Substitutions in a minibinder against a bacterial DUF3791 domain-containing protein

The target was a bacterial DUF3791 domain-containing protein: MERERIDNIEVLEYVLFCIEGIAEKIGKDGGEVYRMLTENSDILNSYIVPVYDVLHTQGKDYIVEDILDVMRKRGLTV

The starting design was an 81-residue minibinder: QTRLERIQERFKRLKERRKAKKAARRAANGLDDSAEDEEEDERIERLYERIVERYEKFGSEDMLDLLEAFVEEFAQIVENQ

The two are predicted to dock like this:
């Protein structure tokens, strides 16, 4: 299974919003978070992008905590 | 030339290519240039500049990896328009 591409600007903006929100919450820079979501897991393309239609209407805290729960369940230390 | 400068030059060339594609579409379709296209360009620019600003603050190779990934996704958007 290949990575799904981000095909429009709204999803790209959402992905960056998620990365920044997570980075702020856990005290790491966005590049490290990007690496956690793409190299240390496949969460960006397997979860964050696919659930855009459902989650992007929620508040920042809800979205960030939801993704953090997924990260923890998949073995990332966050 | 630094890695940051190479990424920034690529982003600049992609913006020029997108502008050329829009101009070609406008010439083919008359005055059918939309305000939505301008809003998209402004959002792309703001997102790009925000990542650059964060890199200048943190200075990490991971931040350059993120910036490069952003530019690559933009390249795909430009190619697909």
């Amino acid at each position: 299974m290949e990575r799904e591409r981000i095909d429009n600007i709204e999803v790209l903006e959402y992905v960056l919003f998620c990365i920044e929100g997570i980075a702020e919450k856990i005290g790491k820079d966005g590049g490290e978070v990007y690496r956690m979501l793409t190299e240390n897991s496949d969460i960006l393309n397997s979860y964050i992008v696919p659930v855009y239609d459902v989650l992007h209407t929620q508040g920042k805290d809800y979205i960030v905590e939801d993704i953090l729960d997924v990260m923890r369940k998949r073995g990332l230390t966050v | 030339q630094t890695r940051l400068e190479r990424i920034q030059e690529r982003f600049k060339r992609l913006k020029e290519r997108r502008k050329a594609k829009k101009a070609a579409r406008r010439a083919a379709n008359g005055l059918d240039d939309s305000a939505e296209d301008e809003e998209e360009d402004e959002r792309i620019e703001r997102l790009y500049e925000r990542i650059v600003e964060r890199y200048e603050k943190f200075g990490s190779e991971d931040m350059l990896d993120l910036l490069e990934a952003f530019v690559e996704e933009f390249a795909q958007i430009v190619e697909n328009q």

All structures and effects on binding described here were computed rather than measured.

Trial 1 made p.Ala69Glu in helix 3 of the binder, where the alanine rested against target Tyr34. The variant was predicted to be a poorer binder than the starting design, which remained the running best. It could not be placed reliably on the target. A larger side chain, and a charged one at that, may have fitted badly where a methyl group had met the tyrosine.

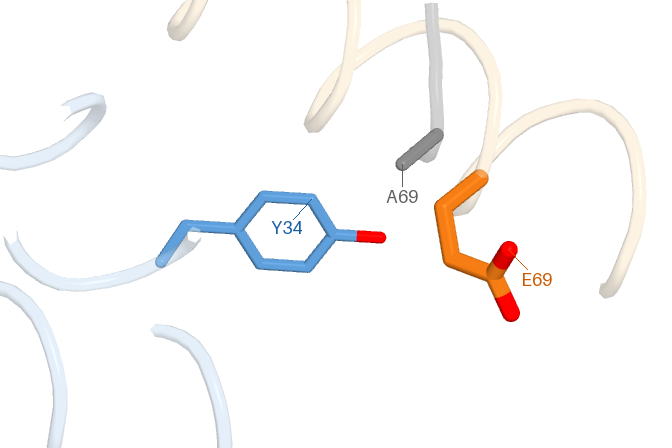
The p.Ala69Glu site beside target Tyr34, with the old side chain in gray, the new one in orange and the target residue in blue. Here and below, any dashes link polar atoms that lie close in one sampled model; the description keeps to bonds found in a majority of the models.

Trial 2 made p.Ile51Leu in helix 2, at an isoleucine that touched target Leu16. This produced tighter predicted binding, and the variant became the running best. The leucine touched the same residue, so the contacts alone did not explain the gain. Moving the branch one carbon away from the backbone may have eased the packing, and leucine generally suits a helix better.

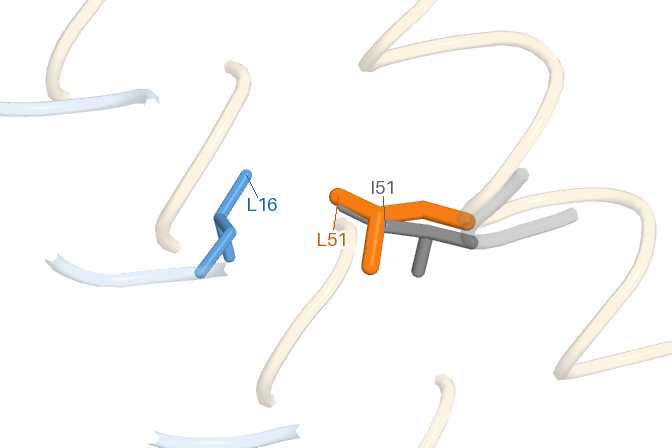
The p.Ile51Leu site with target Leu16.

Trial 3 made p.Arg50Lys in helix 2, where the arginine lay against target Glu20 and formed a salt bridge with it. Following the substitution, predicted binding was reduced, and the arginine stayed. No dependable bound arrangement emerged. Since lysine kept the positive charge, the site probably also relied on arginine's reach or its broad, hydrogen-bonding guanidinium group.

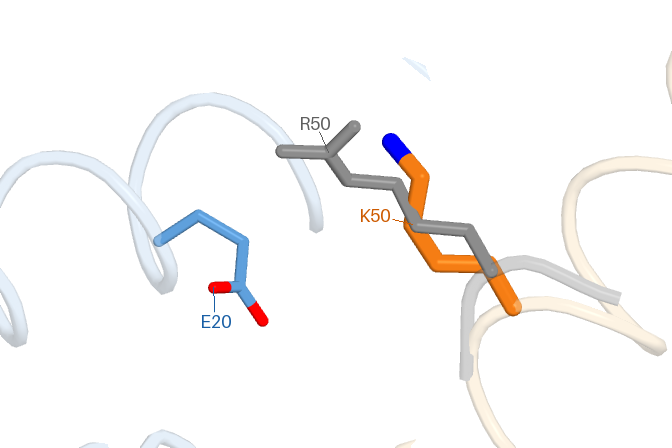
The p.Arg50Lys site with target Glu20.

Trial 4 made p.Leu47Lys in helix 2, replacing a leucine that sat against target Glu13 and Leu16. This form was predicted to grip the target far less tightly than the running best and was dropped. Its position on the target was uncertain. Lysine could in principle have paired with the glutamate, but putting a charge in place of nonpolar packing beside target Leu16 likely cost more than that could return.

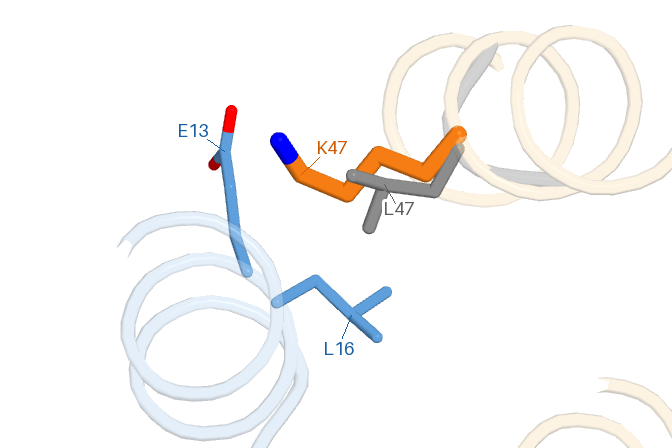
The p.Leu47Lys variant laid onto the earlier design's pose, with target Glu13 and Leu16.

Trial 5 made p.Leu66Ala in helix 3, where the leucine contacted target Ile19, Gly30, Gly31 and Tyr34. Predicted affinity fell sharply relative to the running best, and the leucine was retained. The variant had no well-defined binding mode. Glycines leave the target's backbone open for a side chain to lie against, and alanine was presumably too short to cover that surface.

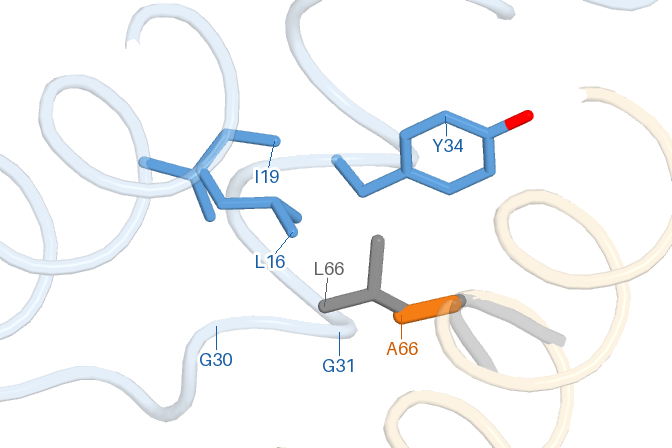
The p.Leu66Ala variant laid onto the earlier design's pose, with target Leu16, Ile19, Gly30, Gly31 and Tyr34.

Trial 6 made p.Leu66Lys, replacing the same leucine on the same patch around target Gly30. The computed effect on binding was unfavorable, and the running best stood. The binder was modelled in a different pose, with the lysine hydrogen-bonded to target Tyr62 and salt-bridged to target Asp66. The move suggested that the original, largely nonpolar patch accommodated a charge poorly and that the new partners did not compensate.

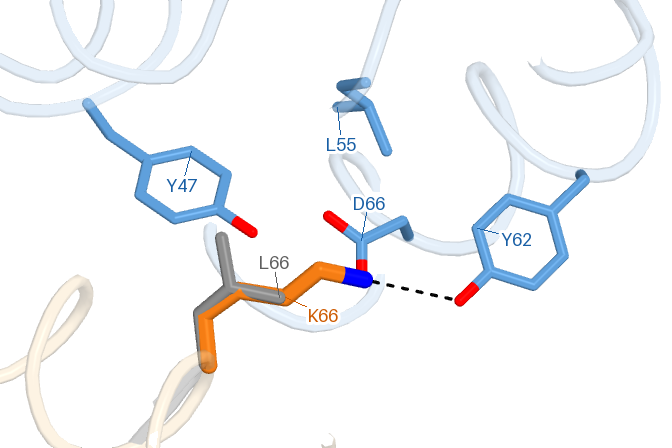
The p.Leu66Lys site with the old binder laid onto the new pose, showing target Tyr47, Leu55, Tyr62 and Asp66.

Trial 7 made p.Ala69Glu again, now in the binder carrying Leu51, where the alanine still touched target Tyr34. The variant was predicted to be a much poorer binder than the running best and was set aside. Once more it could not be placed with confidence, consistent with a site that had little tolerance for added bulk or charge.

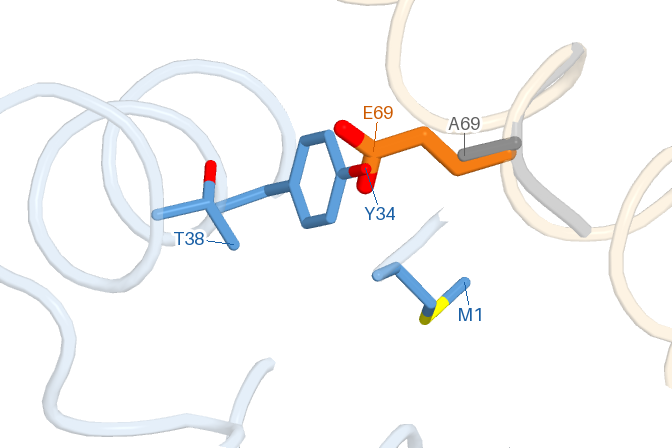
The p.Ala69Glu variant laid onto the earlier design's pose, with target Met1, Tyr34 and Thr38.

Trial 8 made p.Phe70Tyr in helix 3, where the phenyl ring lay against target Leu12 and Leu16. The result was far weaker predicted binding, so the phenylalanine stayed. No trustworthy complex was obtained. Tyrosine adds only a hydroxyl, which may have been crowded or left without a hydrogen-bond partner among the target's leucines.

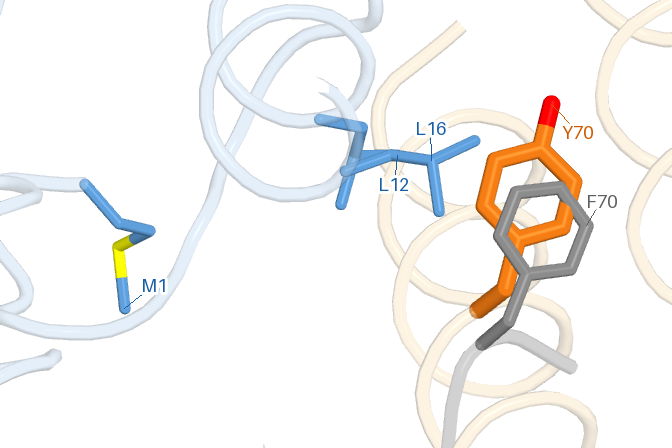
The p.Phe70Tyr site with target Met1, Leu12 and Leu16.

Trial 9 made p.Met63Asn near the start of helix 3, where the methionine touched target Asp29 and Gly30. Following this substitution, predicted binding was greatly enhanced, and Asn63 joined Leu51 in the running best. The asparagine itself made no persistent contact with the target. Elsewhere, binder Arg43 gained packing against target Ile9 and Glu13, binder Asp62 shifted from target Gly31 and Glu32 to Asp29, and binder Ser60 lost its hydrogen bond to target Asp29. Removing a long nonpolar side chain from beside a carboxylate may have let the helices settle better, although the contacts did not establish the cause.

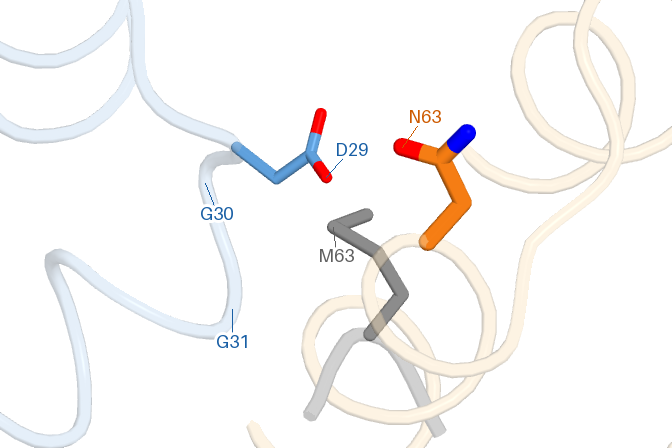
The p.Met63Asn site with target Asp29, Gly30 and Gly31.

Trial 10 made p.Glu73Gln in helix 3, where the glutamate lay along target Ile6 and Leu12 and hydrogen-bonded to target Tyr34. This form was expected to hold the target less tightly than the running best and was not kept. The glutamine preserved the hydrogen bond and the contact with Ile6, but no longer touched Leu12. A neutral amide may have been a weaker partner for the tyrosine hydroxyl than the carboxylate was.

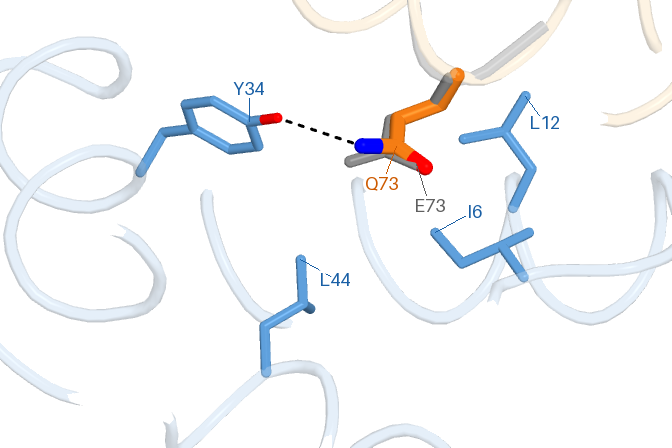
The p.Glu73Gln site with target Ile6, Leu12, Tyr34 and Leu44.

Trial 11 made p.Asp62Thr in helix 3. The aspartate formed a salt bridge with target Arg35 and touched target Asp29, with its charge close to the like charges of target Asp29 and Glu32. Computed affinity dropped steeply, leaving the running best unchanged. The threonine hydrogen-bonded to target Asp29 and touched target Gly31, but the salt bridge was gone. Binder Ser60 regained its hydrogen bond to target Asp29 and binder Leu66 reached target Tyr34, while binder Glu73 lost its hydrogen bond to that tyrosine and binder Ile77 left target Ile6. The salt bridge probably outweighed the nearby repulsion and may have helped position the whole helix.

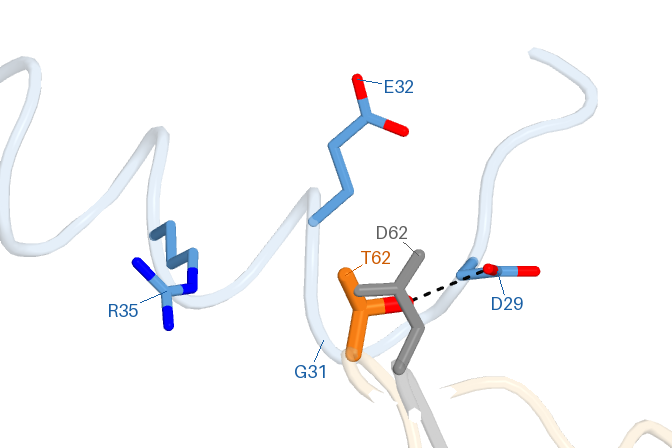
The p.Asp62Thr site with target Asp29, Gly31, Glu32 and Arg35.

Trial 12 made p.Ala69Val at the helix 3 alanine facing target Tyr34. Its predicted effect on binding was unfavorable, and the alanine remained. Valine still touched the tyrosine and found no additional partner. Taken with the glutamate variants, this suggested a preference for a small residue even when charge was not involved; valine's lower helix propensity may also have contributed.

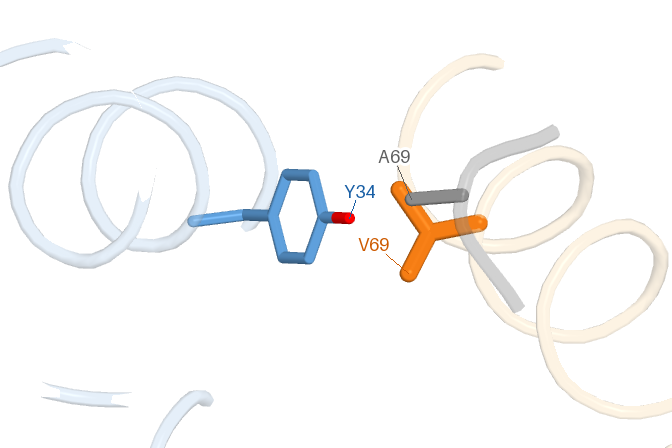
The p.Ala69Val site with target Tyr34.

Trial 13 made p.Leu66Phe, at a leucine whose steady contact in the running best was now target Gly30. The variant was modelled as a much poorer binder and was discarded. The ring reached target Leu16, Ile19, Gly30, Gly31 and Tyr34, but binder Leu51 lost its packing against target Leu16, as did binder Arg43 against target Glu13. The extra bulk may have displaced helix 2. With alanine and lysine also disfavored, the position appeared to need a nonpolar side chain of about leucine's size.

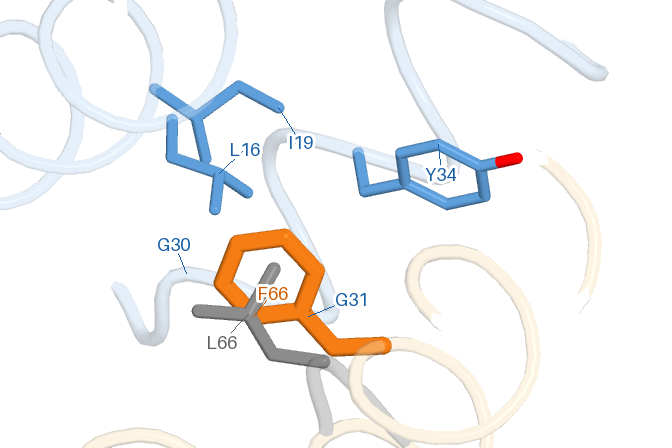
The p.Leu66Phe site with target Leu16, Ile19, Gly30, Gly31 and Tyr34.

Trial 14 made p.Leu47Met at the helix 2 leucine lying against target Glu13 and Leu16. It yielded tighter predicted binding, and Met47 was carried forward with Leu51 and Asn63. The methionine kept both partners, while binder Arg43 lost its packing against target Glu13, so no new contact accounted for the gain. A flexible, unbranched side chain may have followed the surface more closely while staying nonpolar, as lysine had not.

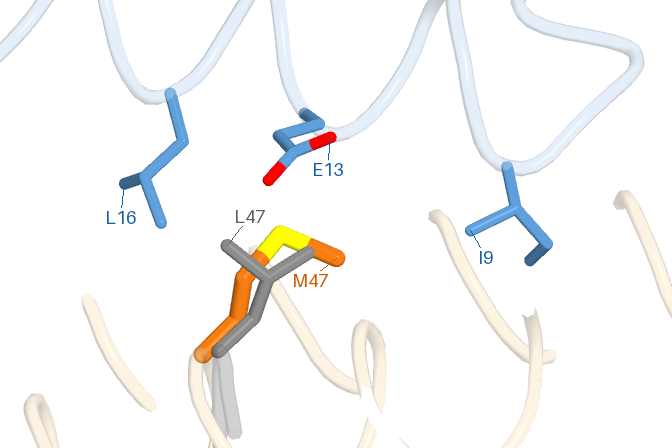
The p.Leu47Met site with target Ile9, Glu13 and Leu16.

Trial 15 made p.Leu31Gly in a binder loop, at a residue with no lasting contact with the target. Predicted binding was essentially unaltered afterward, and the running best kept its leucine. The glycine did not engage the target either, which probably explained why removing the side chain mattered so little.

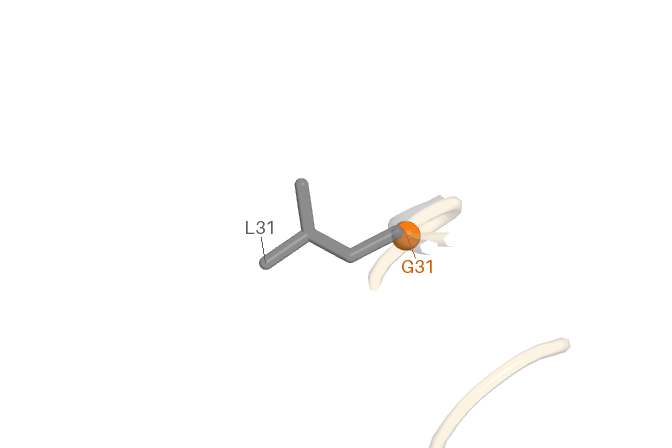
The p.Leu31Gly site, with no target residue close enough to be drawn.

Trial 16 made p.Glu73Gln in the binder now carrying Met47, where the glutamate touched target Ile6 and hydrogen-bonded to target Tyr34. This form was predicted to grip less tightly than the running best, and the glutamate was retained. Glutamine made the same contacts, so a lost partner could not explain the result. Seeing this in both backgrounds pointed toward the negative charge itself, perhaps through a stronger hydrogen bond.

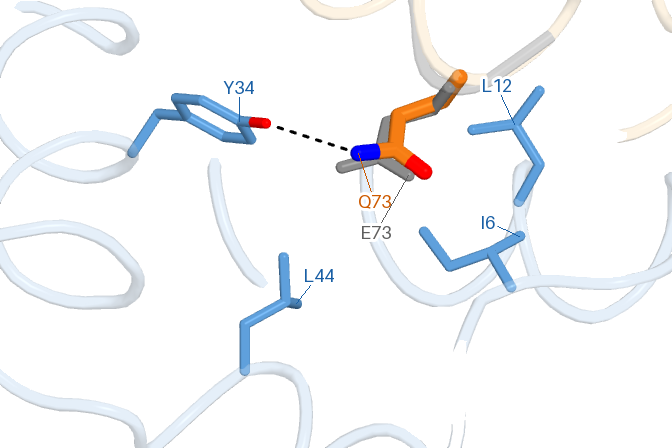
The p.Glu73Gln site with target Ile6, Leu12, Tyr34 and Leu44.

Trial 17 made p.Arg17Glu in helix 1, where the arginine had no stable partner on the target. Predicted affinity stayed about level with the running best, and the substitution was not adopted. The glutamate likewise found no partner, so the charge reversal was presumably too remote to matter.

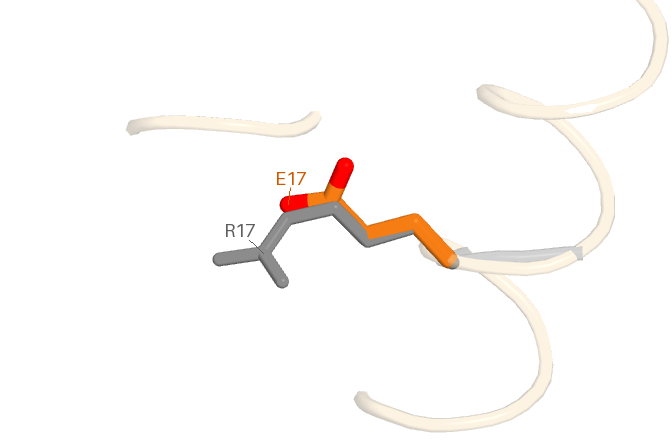
The p.Arg17Glu site, with no target residue near enough to be shown.

Trial 18 made p.Glu40Arg in helix 2, where the glutamate rested against target Ile9. The computed effect on binding was strongly unfavorable, and the running best stood. The arginine kept that contact and added a salt bridge to target Glu10, but the other end of the interface rearranged. Binder Asn63 gained hydrogen bonds to target Asp29 and the backbone of target Gly31, and binder Leu66 traded target Leu16 for Tyr34. Binder Asp62 lost its packing against target Asp29, and binder Asp65 lost its salt bridge to target Arg35. The new ion pair may have come at the price of a poorer seating overall.

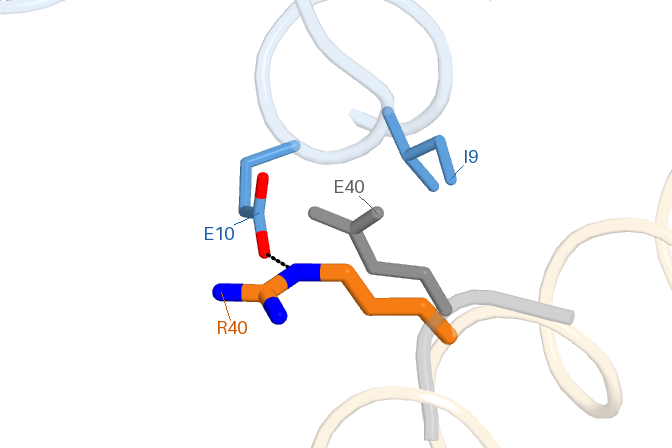
The p.Glu40Arg site with target Ile9 and Glu10.

The best design overall combined p.Leu47Met, p.Ile51Leu and p.Met63Asn. It was predicted to bind far better than the starting design, and its interface was modelled with confidence.

Its sequence was: QTRLERIQERFKRLKERRKAKKAARRAANGLDDSAEDEEEDERIERMYERLVERYEKFGSEDNLDLLEAFVEEFAQIVENQ

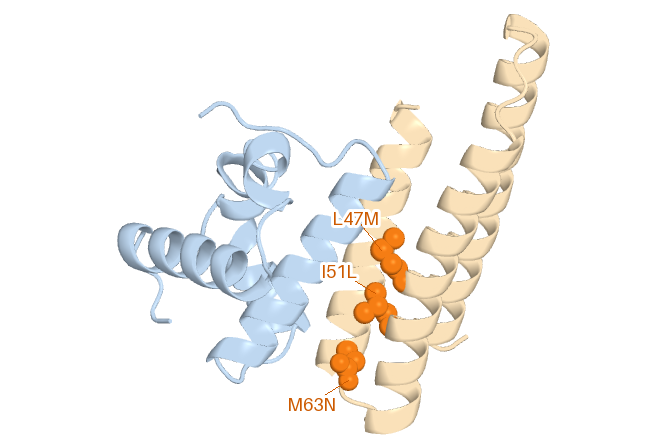
The whole final complex, with the target in pale blue, the binder in pale orange and the side chains that differ from the start as orange spheres.

The predictions favored a binder that laid nonpolar side chains from helices 2 and 3 across target Ile9, Leu12, Leu16 and Gly30. On the binder, that meant a flexible methionine at 47, leucine at 51, a medium-sized aliphatic residue at 66 and a ring without a hydroxyl at 70, with a small alanine at 69 against target Tyr34. Binder Ile44, Phe74 and Ile77 extended this surface around target Ile9, although they were never varied. At binder position 63, the shorter, polar asparagine was strongly favored over methionine despite having no steady partner.

Around that core, the predictions favored binder Arg50 against target Glu20, binder Asp62 against target Arg35, and binder Glu73 against target Tyr34, and they preferred glutamate to arginine at binder position 40. Further salt bridges, untested by substitution, joined binder Arg43 to target Glu10 and Glu13, binder Arg54 to target Glu20, and binder Asp65 to target Arg35. The changes to avoid, by these predictions, were charged or polar groups at binder positions 47, 66 and 70, a much smaller or larger residue at 66, added bulk at 69, and even conservative replacements at 50 and 73. Extra contacts at one residue did not improve predicted binding when, as with binder Phe66 and Arg40, they came with losses elsewhere in the core.